# Tuning a minibinder for a putative Se/S carrier protein

The target is a putative Se/S carrier protein-like domain-containing protein from the Terrabacteria group, possibly just one domain of it.

Target sequence: MREKTLKLIITFHTTAAAMAMEKICALRGLPGRLGPVPRSVTSDCGIAWWADPEERFLFETGEDFPEFEGIYEVLSYNS

Starting minibinder, 86 residues: SKKKEIKLLKKKQKKAIKVINRVLKEYKKREGIEVPMPNPDSDEDFEIHEPLYRWAVDRGLLNDEDKFYFLQWFLVSDKLKKLLSQ

Here is the predicted structure of the unmutated complex.
Amino acid sequence: MREKTLKLIITFHTTAAAMAMEKICALRGLPGRLGPVPRSVTSDCGIAWWADPEERFLFETGEDFPEFEGIYEVLSYNS
Amino acid sequence: SKKKEIKLLKKKQKKAIKVINRVLKEYKKREGIEVPMPNPDSDEDFEIHEPLYRWAVDRGLLNDEDKFYFLQWFLVSDKLKKLLSQ
């Protein structure tokens, strides 16, 4: 049975920033992955970093990330 | 300009279709299931698009350029639709 779970979505102003996020997180061992932006979220570039809400602290208090457009929590079937 | 933006969006759309079709052909080959191109006007089909992306990445099927076009499919299609309807 598929249930919706809450996911953390970080959006970016540019595709360059989104791709840089992937490289930064891989280098530092930070969780998450690139994903499309859900239609419920307005986004300039349409590419987001998907993570879990429990991990929000890592992205709000960390340094040397690309500039984030926004941080959202959305319901998704994909866990 | 609007004309320039439509041209850019059509180019991105064409490239996205190419990448997604390549992934769908590979999906059919490996999983034995034929999945249609996700309809970018359908919220329901977003739930097909996102896990298809994950499936492809996990199997090393997408370089950075491919990820770019694949991930923007819904946004690009929506923007193009809105501009053409003005």

The target's site follows a strand from Arg33 to Pro36 into a loop carrying Arg39, Asp44 and Cys45. Ile47, Trp50 and the C-terminal tail adjoin it, as does a helix bearing Thr15, Met19, Glu22 and Lys23. The binder meets this surface mainly with helices 2 and 3.

Each step makes substitutions in the template, the best binder so far. All structures and outcomes are computed by a model, and none is confirmed by experiment.

## Step 1: Glu50Phe/Arg54Tyr/Gln72Trp

Problem: What happens when three polar interface residues become aromatic?

Solution: Predicted binding is greatly reduced. Phe50 adds target Gly35, Tyr54 hydrogen-bonds to the backbone of target Leu34, and Trp72 reaches target Thr15. However, binder His49 leaves target Pro36, and binder Lys67 loses its salt bridge to target Glu22. The extra bulk may unsettle both helices.

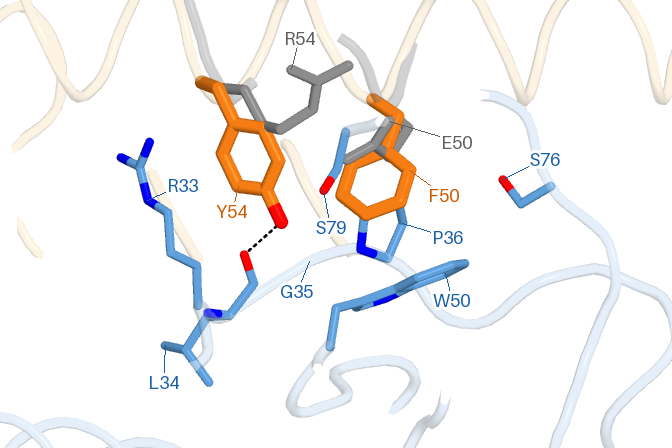
Glu50Phe/Arg54Tyr near target Arg33, Leu34 and Pro36, with old side chains gray, new ones orange and target residues blue. In every panel, a dashed line is a polar contact in that particular model; the text counts only contacts that most of the models share.

## Step 2: Asp43Glu/Tyr53Leu/Leu71Tyr

Problem: Can tyrosine and leucine trade places while an acid lengthens?

Solution: Computed binding goes far down, and the model cannot place the binder reliably. In the template, Asp43 pairs with target Arg39, Tyr53 touches target Leu34, and Leu71 nestles against target Leu34, Gly35, Pro36 and Ile47. Tyrosine may be too large for that nonpolar patch.

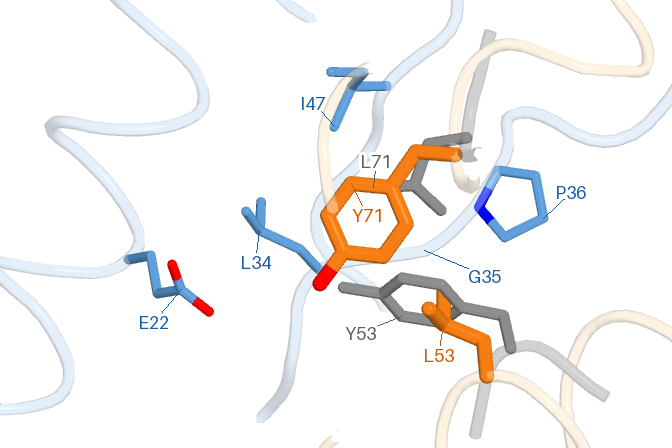
Leu71Tyr/Tyr53Leu beside target Leu34, Pro36 and Ile47.

## Step 3: Glu47Asp/Gln72His/Asp78Tyr

Problem: How does a shorter acid in helix 2 combine with new rings in helix 3?

Solution: Predicted affinity is much lower. Asp47 still touches target Tyr77, and position 78 has no lasting contact before or after. His72 rests against target Gly46 and Ile47 but lacks glutamine's hydrogen bond to the backbone of target Cys45, plausibly part of the cost.

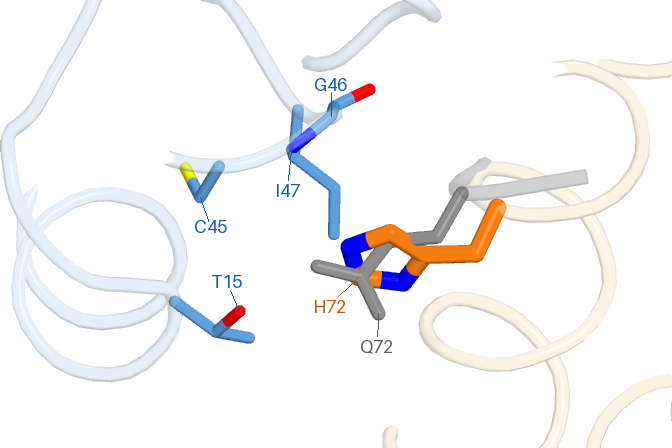
Gln72His beside target Cys45, Gly46 and Ile47.

## Step 4: Pro40Ile/Leu71Arg/Leu75Val

Problem: What do a positive charge and two beta-branched side chains do?

Solution: By the model, this variant is far less likely to bind, and no dependable complex emerges. Template Pro40, in a loop, hydrogen-bonds through its backbone to target Arg39, while Leu75 covers target Cys45 and Gly46. Burying arginine in Leu71's nonpolar seat is a likely penalty, though not isolated here.

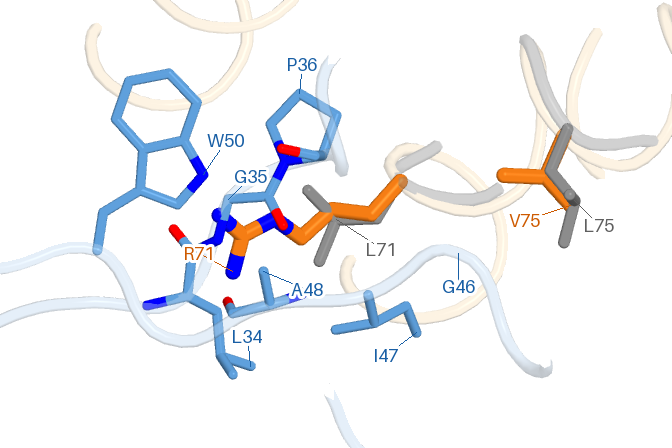
Leu71Arg/Leu75Val laid onto the template's pose, near target Pro36, Gly46 and Ile47.

## Step 5: Glu47Asp/Gln72His/Asp78Asn

Problem: How does step 3 play out with asparagine at position 78?

Solution: Predicted binding is reduced relative to the template. His72 again lacks the bond to target Cys45, although Asp47 gains a salt bridge to target Lys4. The milder drop favors asparagine over tyrosine at 78 in this background, though Asn78 only grazes target Arg39.

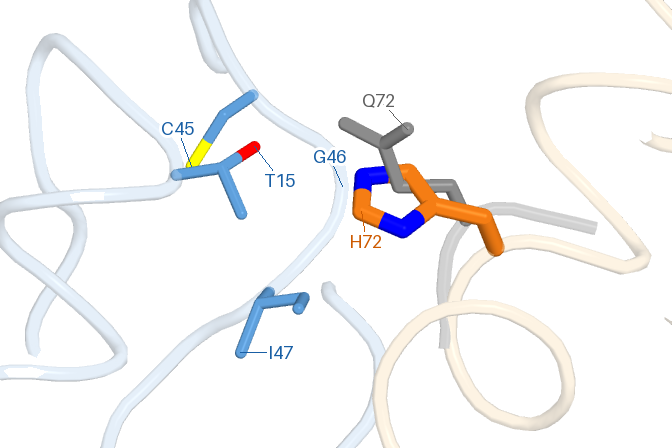
Gln72His with target Thr15, Cys45 and Ile47.

## Step 6: Phe46Tyr/Glu50Gln/Tyr53Phe

Problem: What follows from three conservative substitutions in helix 2?

Solution: Computed binding goes down sharply. Tyr46 gives up target Trp50 and hydrogen-bonds to the backbone of target Val37, Gln50 bonds to target Asn78, and Phe53 stays against target Leu34. Binder Gln72 slips off target Ile47, but the contacts do not explain so large a fall.

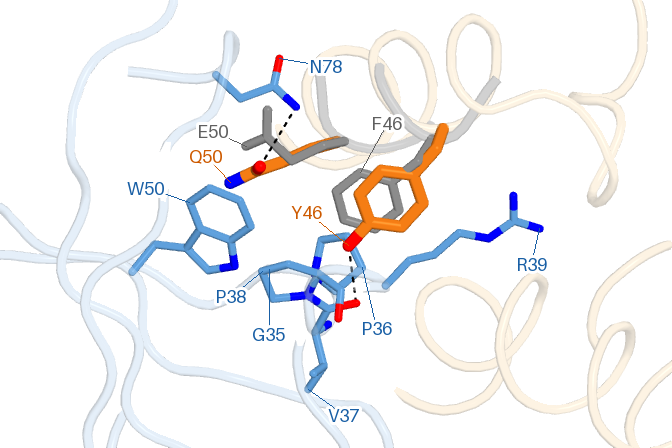
Phe46Tyr/Glu50Gln near target Val37, Trp50 and Asn78.

## Step 7: Asp43Trp/Leu71His/Gln72Ala

Problem: Does the site suit rings at 43 and 71 with a small residue at 72?

Solution: Predicted affinity is far lower, and the binder's placement is uncertain. Trp43 cannot form a salt bridge with target Arg39, Ala72 has no amide to offer target Cys45, and His71 is more polar than leucine. Any of these could contribute.

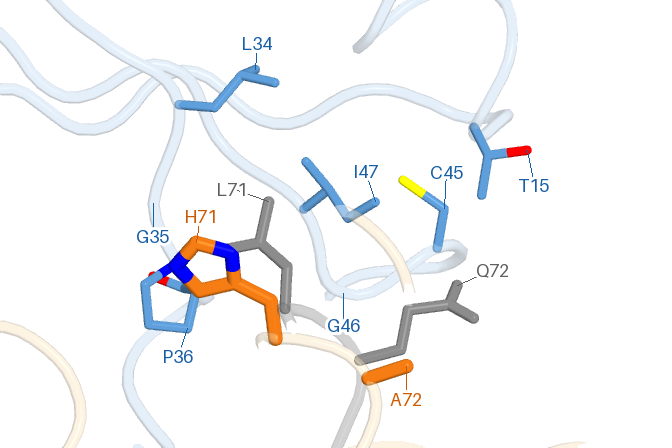
Leu71His/Gln72Ala superimposed on the template's pose, near target Pro36, Cys45 and Ile47.

## Step 8: Arg54Asn/Leu75His

Problem: What about an amide at 54 and a polar ring at 75?

Solution: Predicted binding is improved. Arg54 lay against target Arg33, another positive residue, whereas neutral Asn54 hydrogen-bonds to it. His75 keeps leucine's contacts with target Cys45 and Gly46 and adds a hydrogen bond to the backbone of target Asp44. Either could explain the gain, and both enter the template.

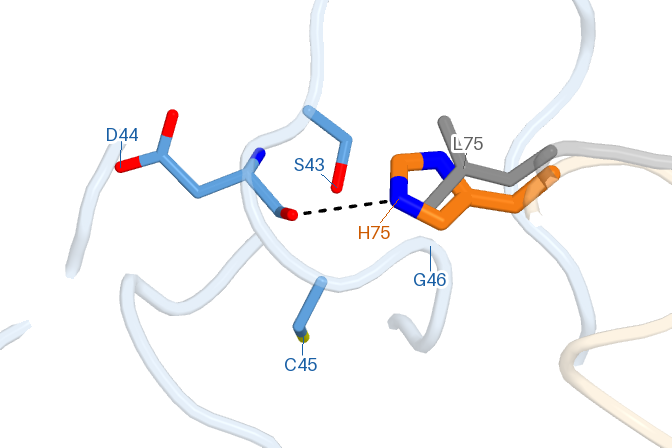
Leu75His beside target Asp44, Cys45 and Gly46.

## Step 9: Asp43His/Glu47Ile/Tyr53Phe

Problem: How does helix 2 fare without two acids and a hydroxyl?

Solution: Computed binding goes down. His43 merely brushes target Arg39, where aspartate made a salt bridge. Ile47 retains target Tyr77 but loses glutamate's hydrogen bond to target Asn78, while Phe53 still meets target Leu34. Binder Gln72 also loses its bond to target Cys45, so missing polar contacts may be responsible.

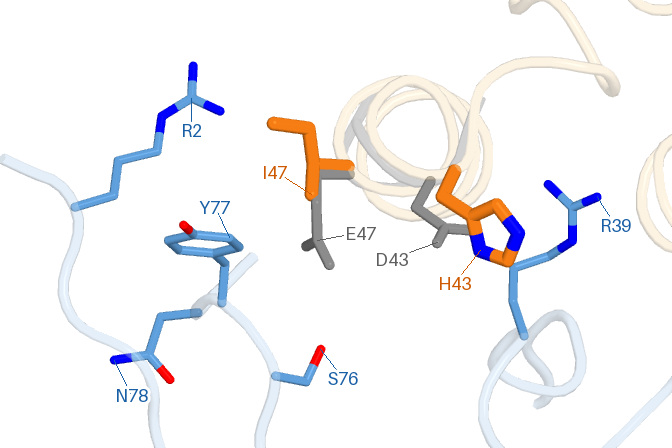
Glu47Ile/Asp43His near target Arg39, Tyr77 and Asn78.

## Step 10: Phe46Glu/Pro51Arg/Asp64Pro

Problem: What comes of new charges in helix 2 and a proline in helix 3?

Solution: The design is less likely to bind, by the model. Glu46 bonds to the backbone of target Arg39 but abandons the ring's contacts with target Pro36, Val37 and Trp50. Arg51 trades proline's contact with target Asn78 for probable repulsion from target Arg2. Pro64 forfeits the salt bridge to target Lys23.

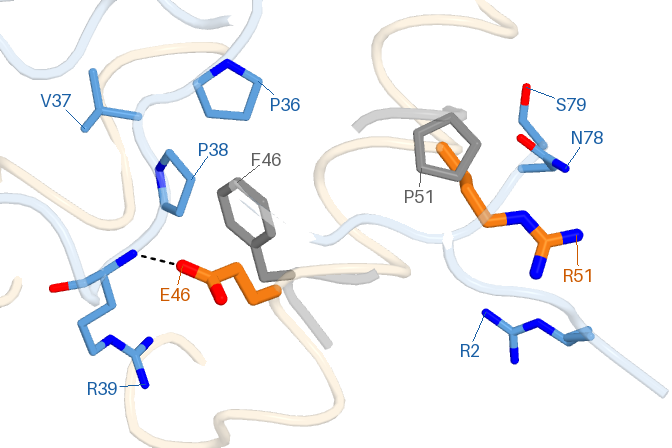
Phe46Glu/Pro51Arg near target Arg2, Pro36 and Arg39.

## Step 11: Ser42Asp/Phe46Leu/Asp58Asn

Problem: What if a negative charge moves into the loop and position 46 shrinks?

Solution: Predicted affinity is much lower. Leu46 reaches only target Pro36, whereas phenylalanine also covered Val37, Pro38 and Trp50, suggesting that nonpolar character alone is insufficient. Asn58 loses the salt bridge to target Arg33, another possible cost. Position 42 hardly meets target Arg39 either way.

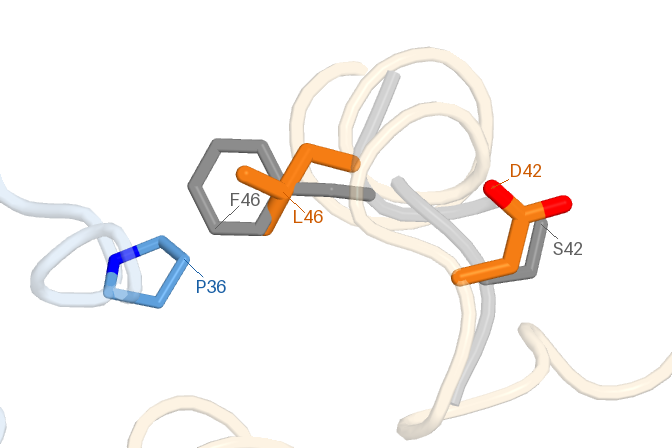
Phe46Leu/Ser42Asp with target Pro36, the old binder laid onto the new pose.

## Step 12: Asn54Gln/Gln72Tyr

Problem: How do larger side chains fit at 54 and 72?

Solution: Predicted binding is strongly reduced. Gln54 loses asparagine's hydrogen bond to target Arg33, which swaps its salt bridge from binder Asp58 to Glu50. Tyr72 only skims target Cys45, losing both the backbone bond and contact with target Ile47. Side-chain reach seems to matter.

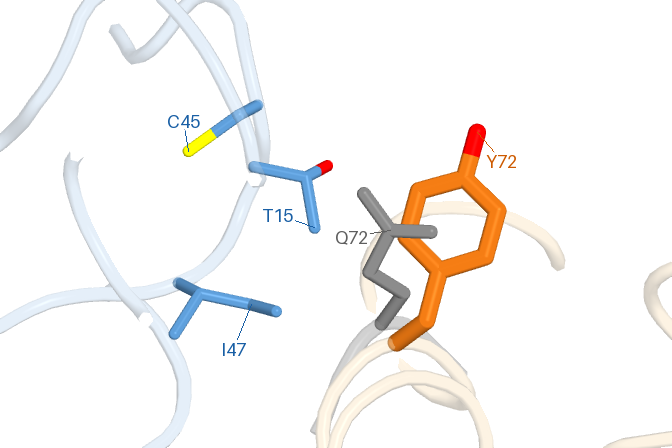
Gln72Tyr beside target Cys45 and Ile47.

## Step 13: Asp43Glu/Phe46Tyr/Glu50His

Problem: What do a longer acid, a hydroxyl and a histidine do for helix 2?

Solution: Computed binding goes up. His50 keeps glutamate's contact with target Pro36 and hydrogen bond to target Asn78, and also reaches target Trp50, a plausible partner for a ring. Tyr46 leaves that tryptophan and bonds to the backbone of target Pro36. Glu43 loses the salt bridge to target Arg39, which therefore looks dispensable. All three substitutions join the template.

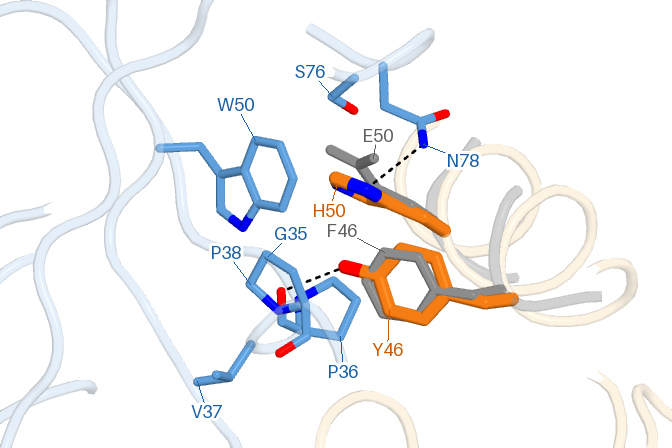
Phe46Tyr/Glu50His near target Pro36, Trp50 and Asn78.

## Step 14: Asp64Met/Leu71Thr/His75Tyr

Problem: How does the interface respond to changes along helix 3?

Solution: By the model, binding becomes much less likely. The smaller Thr71 retains target Gly35 and Pro36 but misses the nonpolar Leu34 and Ile47. Met64 drops the salt bridge to target Lys23. Tyr75 preserves histidine's bond to target Asp44, making the other substitutions likelier causes.

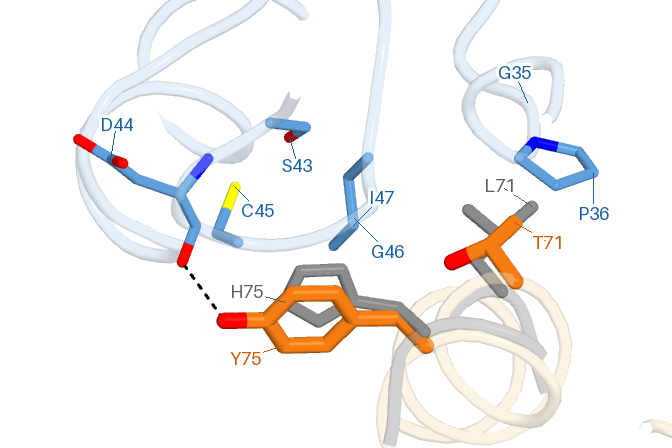
Leu71Thr/His75Tyr near target Pro36, Asp44 and Ile47.

## Step 15: His50Asn/Asp78Ser

Problem: What is the effect of smaller polar residues at 50 and 78?

Solution: Predicted affinity is far lower. Asn50 touches only target Pro36, losing target Trp50 and the hydrogen bond to target Asn78, probably for lack of reach. Ser78 gives up the salt bridge that aspartate makes with target Arg39 in this template.

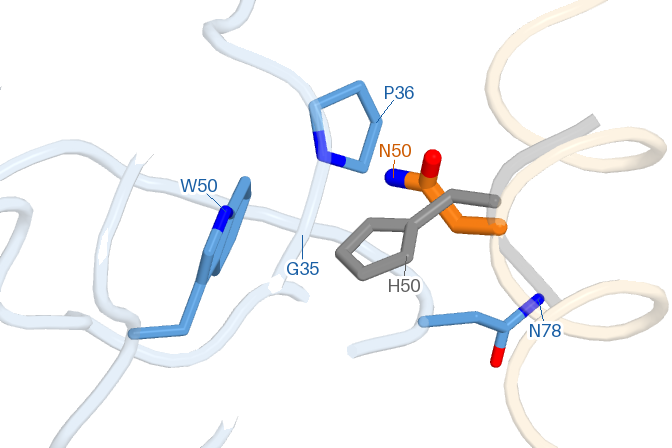
His50Asn beside target Pro36, Trp50 and Asn78.

## Step 16: Tyr46Phe/Phe68Leu/Asp78Asn

Problem: What happens when Phe46 returns alongside leucine at 68 and an amide at 78?

Solution: Predicted affinity is higher. Leu68 keeps phenylalanine's contact with target Thr15 and adds Met19, perhaps fitting that helix more snugly. Phe46 still covers target Pro36 to Pro38 without tyrosine's hydrogen bond. Binder Asn78 loses the salt bridge to target Arg39, while binder Asn54 regains its bond to target Arg33. All three substitutions are kept, their separate effects unknown.

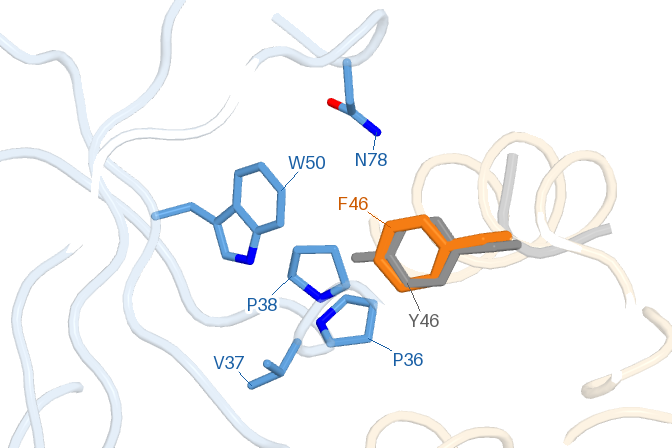
Tyr46Phe beside target Pro36, Val37 and Pro38.

## The resulting design

The best design overall comes from step 16 and differs from the start by Asp43Glu/Glu50His/Arg54Asn/Phe68Leu/Leu75His/Asp78Asn. Its predicted binding is greatly improved over the start, and its interface is modelled with confidence.

Final sequence: SKKKEIKLLKKKQKKAIKVINRVLKEYKKREGIEVPMPNPDSEEDFEIHHPLYNWAVDRGLLNDEDKLYFLQWFHVSNKLKKLLSQ

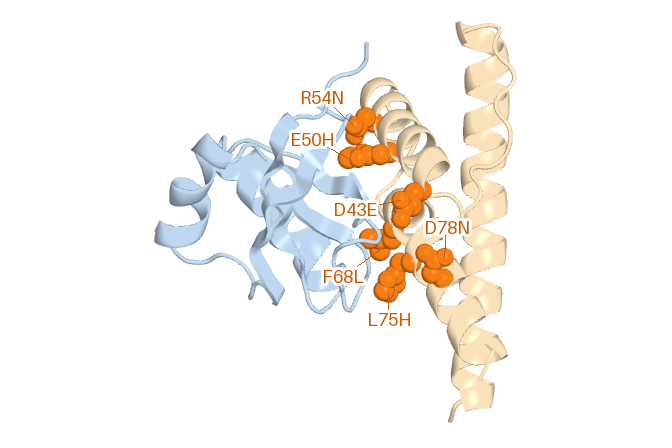
The final complex, with the target pale blue, the binder pale orange and side chains that differ from the start as orange spheres.

## What this target wants from a binder

Because substitutions come in groups, these preferences are inferences. The predictions favor a nonpolar center around target Pro36, built from binder Leu71 and an aromatic ring at 46, either phenylalanine or tyrosine. Leucine at 68 extends the contact to target Thr15 and Met19.

Around that center, they favor hydrogen bonds from side chains of suitable reach: binder His50 to target Asn78, Asn54 to target Arg33, Gln72 to the backbone of target Cys45, and His75 to the backbone of target Asp44. Binder Asp58, Asp64 and Lys67 supply salt bridges to target Arg33, Lys23 and Glu22, respectively. A salt bridge to target Arg39 appears optional.

The predictions argue against polar, charged or bulky replacements for Leu71, removing the ring at 46, shortening His50, and exchanging Gln72 for a ring or alanine.